# Designing a minibinder for an LprI domain protein

The starting design is a 67-residue minibinder with three helices, the first and third of which lie against a helical surface of the target. That target is a lysozyme inhibitor LprI N-terminal domain-containing protein from Acetobacteraceae.

Starting binder: NKYITEINILYKLLIGIIKSNTAPDSPEGIKMIAAVTDTYDKAMKAVDDGDSDEVRANLRILWKALL

Target: MRTLLPGLLVAGMLTTQLAVAQQCARPVEKTAFDIAGLKSQLMVTALSCDAREKYNAFVSRYRSELISQERALTGYFGRSFGRRGQQEHDDYVTSLANVQSEADTRQGSAFCQKNIGLFDQVMALPPGTDLPGFAANRGDIVQPITVITCTEPVHVTRTASAAPAVSHRHR

Here is the predicted structure of the unmutated complex.
């Protein structure tokens, strides 16, 4: 074994591990992924199922939320990938369109039945309903990736200094 | 090519929406259709040239126009 291999391999492996750890989504960023998936699937539906007027109505009703969530999605990619953020964001959007178009092809007329229903549901929501709540974790939205949400440690700062000496409370 | 499917989806949807919202022969409708078509043509030319950065730039314009 060459003497360079052990040192270089170890350093390379450590660098790779650090890069992977930066890709979890914060809650506001996960919401942005959910809404991007919904928007893209409704776009595919609008084209494939002759529902362009439904898509126009959807955007008209939710435009400010869609714009806000697009900014949050940009934030995820900028935070996670730095200078490559725009490229990774563009590639995600391309992947959305592709996996959803493929699902349309596989499902045939069943795709339109389900996804026209999705349009009707989102448009039937009461005024002021939060679109993120509707879009959250839907099994009927096809995504090209699994988005891992960042896990916050449970930390009781507001009560911690009073409680954690719990071990001293035994009798 | 992974981009062609998305380019076509965005283009066809945008054109259909413009025609639904704007009088077909109005000055506004003609201008909007011309702008979207120009972006589509640039994206397709970039695919032919193998210029992935230019493809993504024009796809981004089409994607944002659907907001």
């Amino acid at each position: 074994m060459r003497t360079l291999l052990p040192g270089l391999l170890v350093a390379g492996m450590l660098t790779t591990q650090l890069a992977v750890a930066q890709q979890c989504a914060r809650p506001v960023e996960k919401t942005a992924f959910d809404i991007a998936g919904l928007k893209s699937q409704l776009m595919v539906t609008a084209l494939s199922c002759d529902a362009r007027e439904k898509y126009n109505a959807f955007v008209s009703r939710y435009r400010s939320e869609l714009i806000s969530q697009e900014r949050a999605l940009t934030g995820y990619f900028g935070r996670s990938f730095g200078r490559r953020g725009q490229q990774e964001h563009d590639d995600y959007v391309t992947s959305l369109a592709n996996v959803q178009s493929e699902a349309d092809t596989r499902q045939g007329s069943a795709f339109c039945q389900k996804n026209i229903g999705l349009f009707d549901q989102v448009m039937a929501l009461p005024p002021g309903t939060d679109l993120p709540g509707f879009a959250a974790n839907r099994g009927d939205i096809v995504q090209p990736i699994t988005v891992i949400t960042c896990t916050e440690p449970v930390h009781v700062t507001r009560t911690a200094s009073a409680a954690p000496a719990v071990s001293h409370r035994h009798r | 090519n992974k981009y062609i499917t998305e380019i076509n989806i965005l283009y066809k949807l945008l054109i259909g929406i413009i025609k639904s919202n704007t009088a077909p022969d109005s000055p506004e409708g003609i201008k909007m259709i011309a702008a979207v078509t120009d972006t589509y043509d640039k994206a397709m030319k970039a695919v032919d040239d193998g210029d992935s950065d230019e493809v993504r730039a024009n796809l981004r314009i089409l994607w944002k126009a659907l907001l």

Along binder helix 1, I9, L10, K12, L13 and I17 cover a largely hydrophobic patch around target M43, L47 and Y55, while E6 hydrogen-bonds to target T94. On binder helix 3, R56 and R60 meet target D90, and W63 lies among target K39, S40, M43 and V93.

All structures and outcomes here are predictions from a structural model, plausible but untested by experiment. Each variant is built on the baseline, the best design so far, and compared with it. Residues belong to the binder unless marked as the target's.

1. What does G16S do in helix 1? Result: Predicted binding is essentially unchanged. Glycine only grazes target R52, whereas serine hydrogen-bonds to it. The new bond brings no clear benefit, so the starting design remains the baseline.

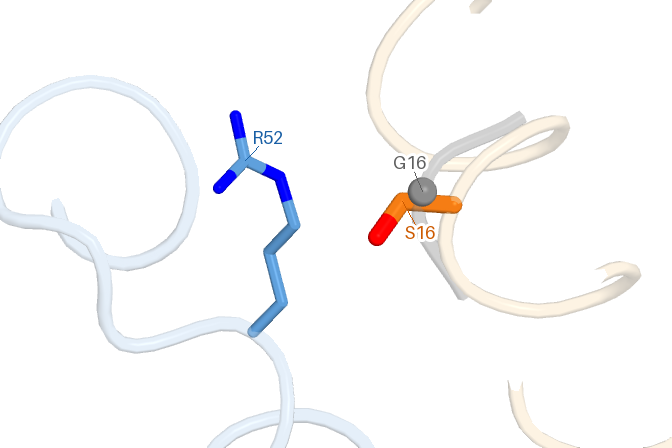
G16S beside target R52, with the old side chain in gray, the new one in orange and target residues in blue. In every panel, a dashed line is a polar contact in that particular model; some don't hold up in repeat predictions, and the text doesn't count them.

2. How does E6R, a charge reversal in helix 1, fare? Result: It ranks about level and is not kept. Both side chains rest against target V93, T94 and A97, and a hydrogen bond to target T94 gives way to one with the backbone of target V93. The sign of the charge seems to matter little here.

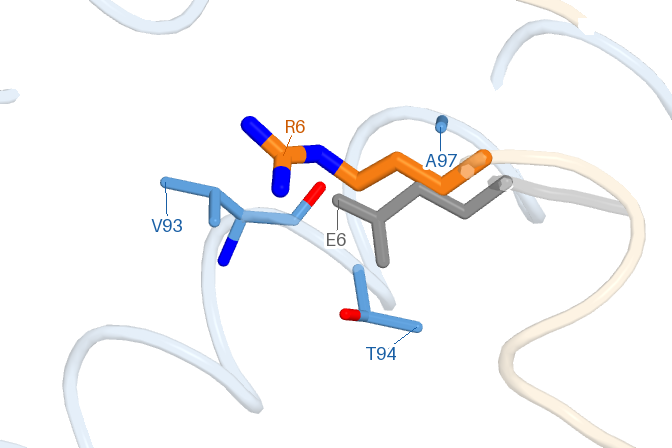
E6R with target V93, T94 and A97.

3. What follows from L10Y in helix 1? Result: It is predicted to strengthen binding greatly and becomes the baseline. Tyrosine contacts target M43, as leucine does. Nearby, I9 gains contact with that methionine, while E6 loses target V93. The larger ring may fill the interface better, though these modest shifts do not fully explain the gain.

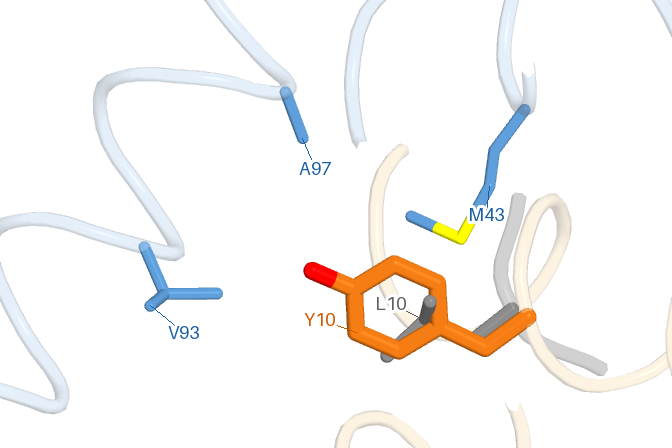
L10Y with target M43, V93 and A97.

4. How do N8L and L13H in helix 1 combine with L66Y in helix 3? Result: The variant ranks far lower and is dropped. Position 8 loses its marginal contact with target L47. H13 hydrogen-bonds to the backbone of target M43 but loses target R52. Y66 leaves target M43, and its backbone hydrogen bond moves from target Y55 to target R63. Poorer hydrophobic packing is plausible, but no single replacement can be blamed.

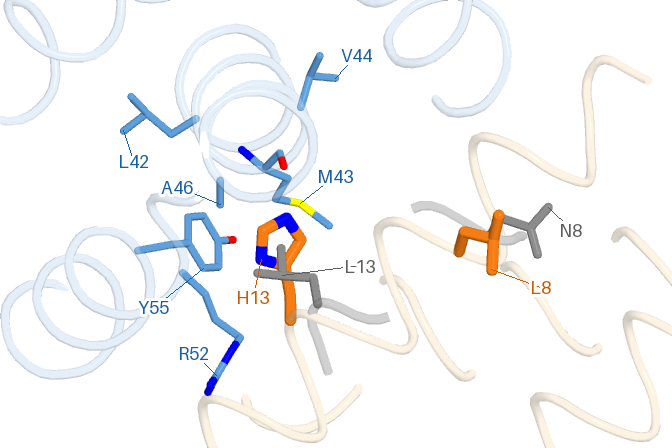
L13H and N8L with target M43, A46, R52 and Y55.

5. Does N21S in helix 1 make a difference? Result: Predicted binding stays about the same, and the baseline stands. The shorter serine loses asparagine's hydrogen bond to target N56, which suggests that this bond contributes little.

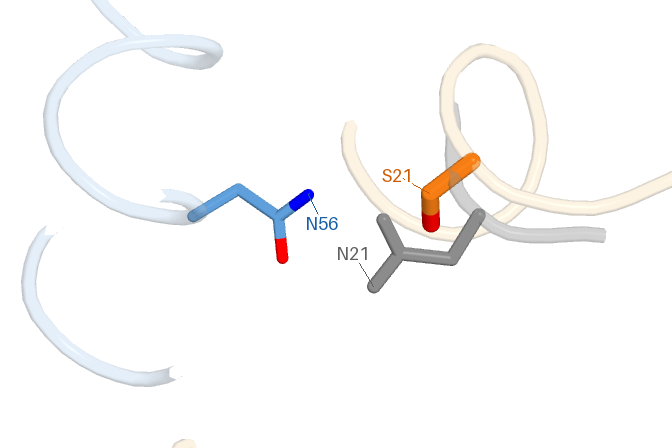
N21S beside target N56.

6. What is the effect of R56Q in helix 3? Result: The variant is comparable by the score and is not adopted. Arginine lies against target Q87 and D90 and forms a salt bridge with target D91. Glutamine still touches target D90 and hydrogen-bonds to target D91, so a neutral polar link appears sufficient.

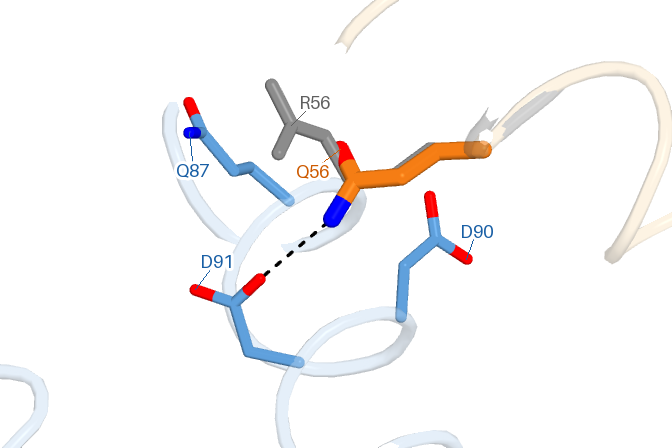
R56Q with target Q87, D90 and D91.

7. What happens with L13W and G16Q in helix 1 plus R60W in helix 3? Result: The combination is computed to be highly unfavorable and is discarded. In the baseline, L13 sits among target M43, A46, R52 and Y55, G16 is near target R52, and R60 pairs with target D90. The variant cannot be placed reliably on the target, so crowding and a lost salt bridge are only possible explanations.

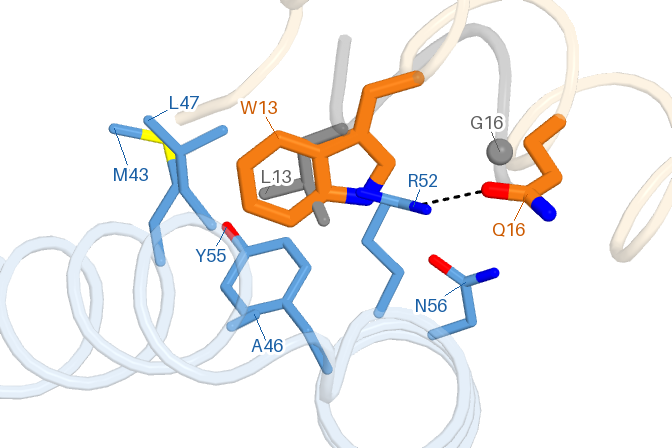
L13W and G16Q with target M43, A46, R52 and Y55.

8. How does T5L in helix 1 compare? Result: It ranks alongside the baseline, which is retained. Threonine only brushes target N98 and S101, while leucine makes fuller contact. These polar residues may offer a hydrophobic side chain little reward.

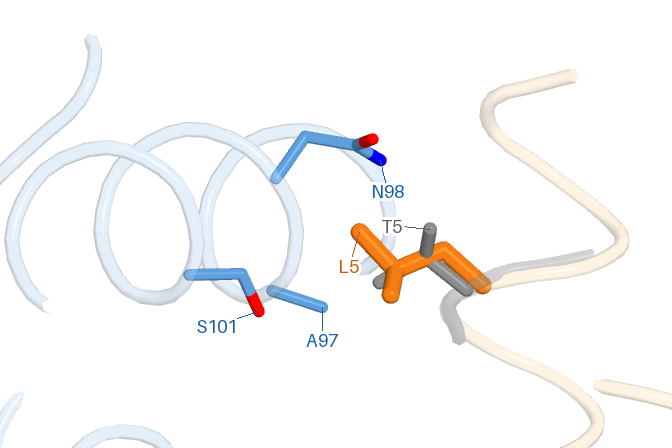
T5L with target A97, N98 and S101.

9. What does removing a hydroxyl through Y3F do in helix 1? Result: Predicted binding is effectively unchanged, and Y3 stays. Either ring rests on target T94, so the hydroxyl appears dispensable.

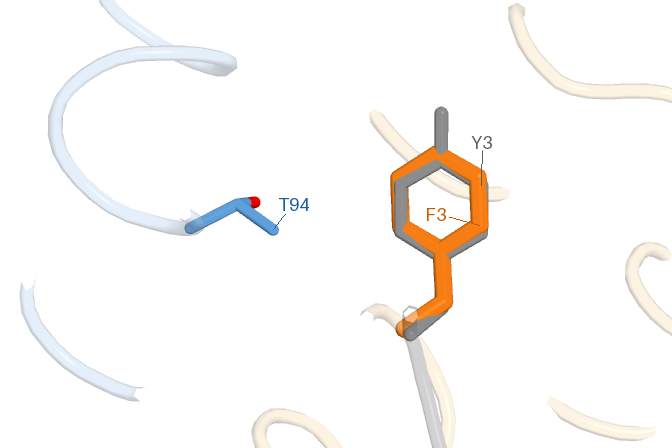
Y3F beside target T94.

10. How does L13F fare in helix 1? Result: It is predicted to weaken binding sharply, so leucine stays. Phenylalanine keeps leucine's partners, target M43, A46, R52 and Y55, and adds target L47. However, I17 loses target Y55, and W63 loses both its contact with target S40 and its backbone hydrogen bond to target K39. The bulkier ring may fit only by unsettling its neighbors.

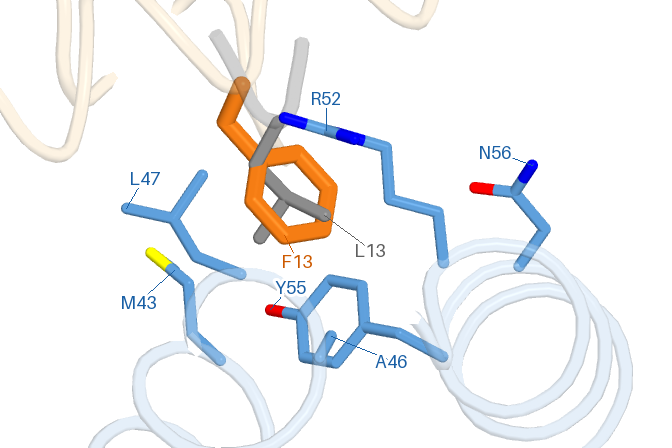
L13F with target M43, A46, L47, R52 and Y55.

11. What about L13K at the same position? Result: This variant is far inferior by the score and is set aside. It yields no dependable bound arrangement from which to read contacts. A likely cost is placing a charge where leucine meets the nonpolar target M43 and A46, close to the positive target R52.

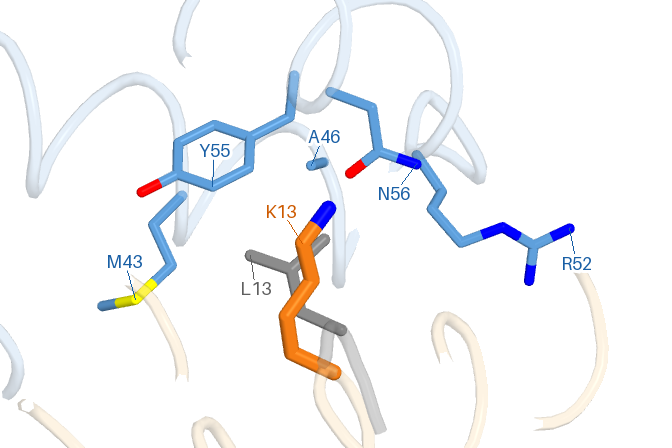
L13K with target M43, A46, R52 and Y55.

12. What comes of E6N in helix 1? Result: Predicted binding is greatly reduced, and glutamate is retained. Asparagine hydrogen-bonds to the backbone of target T94 but lacks glutamate's contact with target A97. Among other losses, R56 no longer forms its salt bridge with target D91. Since arginine is tolerated at position 6, lost reach is a likelier cause than lost charge.

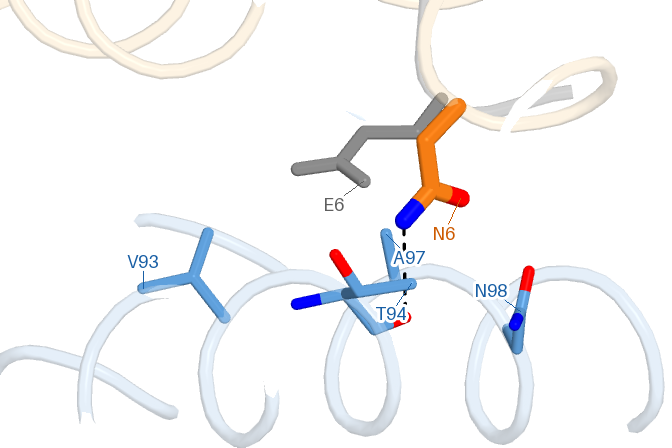
E6N with target V93, T94, A97 and N98.

13. Does G16V in helix 1 shift the ranking? Result: It is computed to be roughly neutral, and glycine stays. Valine makes fuller contact with target R52 than glycine does. As with serine, engaging that arginine from here seems to add little.

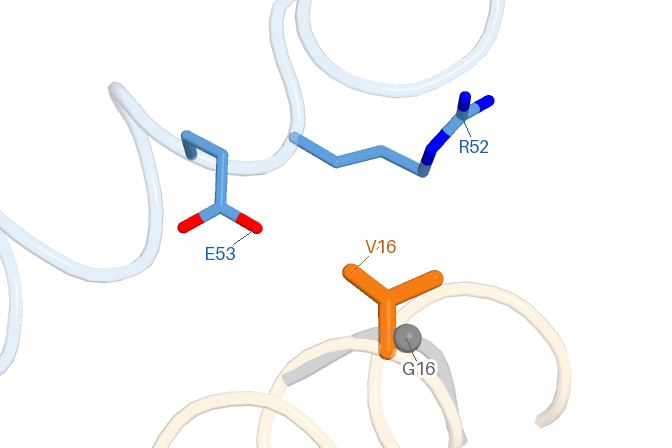
G16V with target R52 and E53.

14. How does E6D, which keeps the negative charge, compare? Result: It ranks lower and is not kept. Aspartate preserves the hydrogen bond to target T94, but contact with target A97 disappears, as does the salt bridge from R56 to target D91. The penalty is smaller than for asparagine, yet again points to side-chain length.

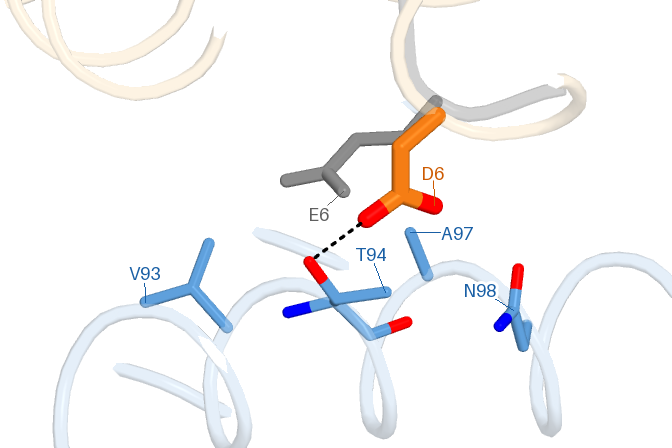
E6D with target V93, T94, A97 and N98.

15. What does R56A do in helix 3? Result: It is computed to be strongly unfavorable, so arginine remains. Alanine still touches target D90 but loses target Q87 and the link to target D91. Read alongside R56Q, this suggests that the position needs a polar side chain able to reach target D91.

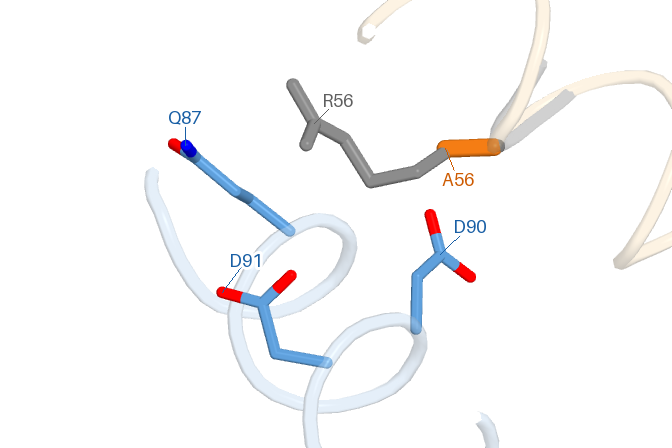
R56A with target Q87, D90 and D91.

16. What is the effect of W63R in helix 3? Result: Predicted binding is improved, and the variant becomes the baseline, carrying L10Y with it. Tryptophan contacts target K39, S40, M43, E70 and V93. Of these, arginine keeps only target V93, but it forms a salt bridge with target D90, against which R60 now also settles. Charge pairing apparently outweighs the lost aromatic packing, even though L13, I17 and L66 also lose interactions with target Y55.

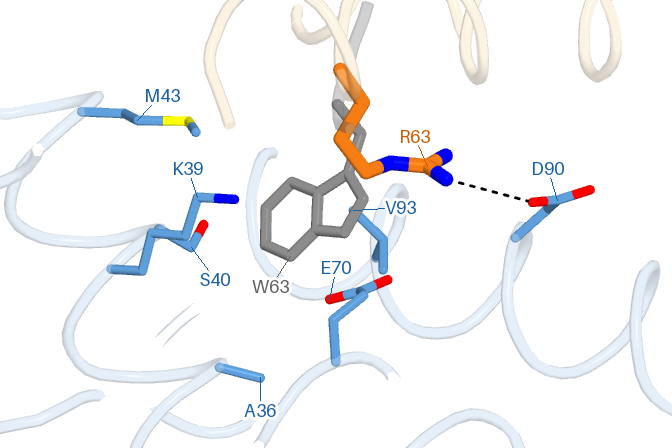
W63R with target K39, S40, M43, E70, D90 and V93.

17. How do L13W and G16E in helix 1 fare together with L59P in helix 3? Result: The variant ranks far lower and is discarded. In the baseline, L13 contacts target M43, A46 and L47, while G16 and L59 only skim target R52 and T94, respectively. No trustworthy complex emerges for the variant. Tryptophan may crowd the patch and proline may break the helix, but their effects cannot be separated from each other or from G16E.

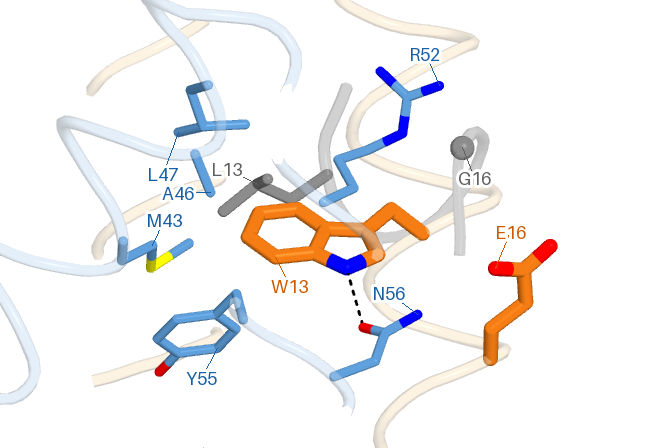
L13W and G16E with target M43, A46, L47 and R52.

18. What happens with Y10L and I17R in helix 1 plus D38E in helix 2? Result: The variant is superior by the score, and all three replacements are kept. R17 adds a hydrogen bond to target N56, which isoleucine only rests against, while N21 loses its own. L10 has less contact with target M43 than tyrosine, and position 38 makes no consistent target contact in either form. Elsewhere, K2 gains a salt bridge with target D91, and binder R63 gains hydrogen bonds to target T94 and the backbone of target D90. This richer polar network may explain the gain, but no replacement can be credited alone.

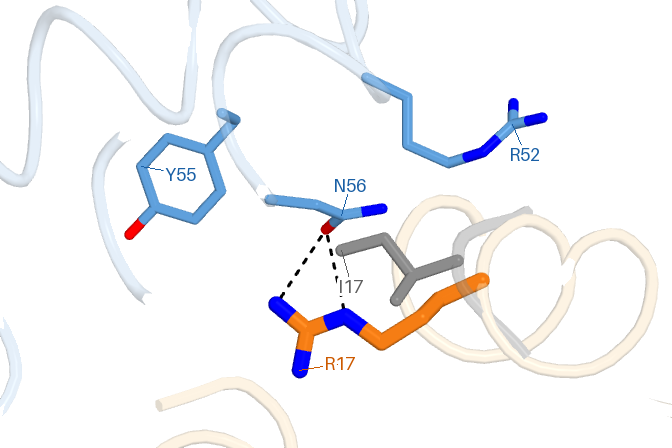
I17R with target R52, Y55 and N56.

The best design overall is variant 18, which ranks far higher than the start. It carries I17R, D38E and W63R, with position 10 back at leucine.

Final binder: NKYITEINILYKLLIGRIKSNTAPDSPEGIKMIAAVTETYDKAMKAVDDGDSDEVRANLRILRKALL

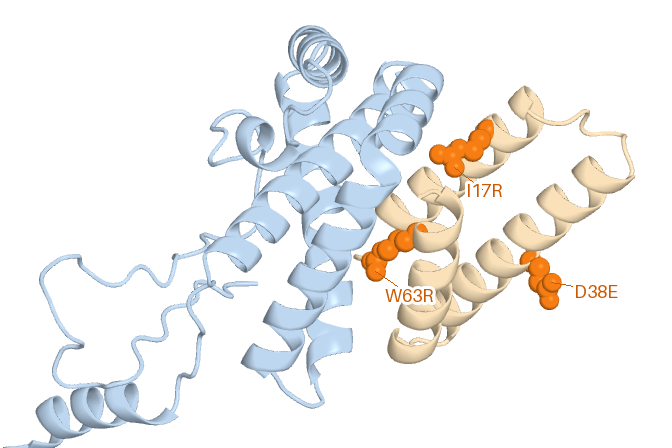
The final complex, with the target in pale blue, the binder in pale orange and side chains that differ from the start as orange spheres.

Against this target, the predictions favor a snug hydrophobic contact beside a polar network. Binder I9, L13 and L66 cover the patch around target M43, L47 and Y55, with leucine the best residue tried at position 13. Tyrosine at position 10 is strongly favored in the starting context, although the best design does without it.

On the polar side, the predictions favor arginines at binder positions 56 and 63, which join R60 around target D90 and D91. Glutamine also serves at 56, while R60 is never varied alone. Position 6 appears to need a long side chain, glutamate or arginine, that reaches target T94 and A97. R17 suits target N56 in the model, though its own contribution is unresolved.

The single replacements tried at positions 3, 5, 16 and 21 make little computed difference, so an added contact is no guarantee of a gain. The choices to avoid, by these predictions, are a bulky ring or a positive charge at 13, a shortened side chain at 6, and a residue at 56 that cannot reach target D91.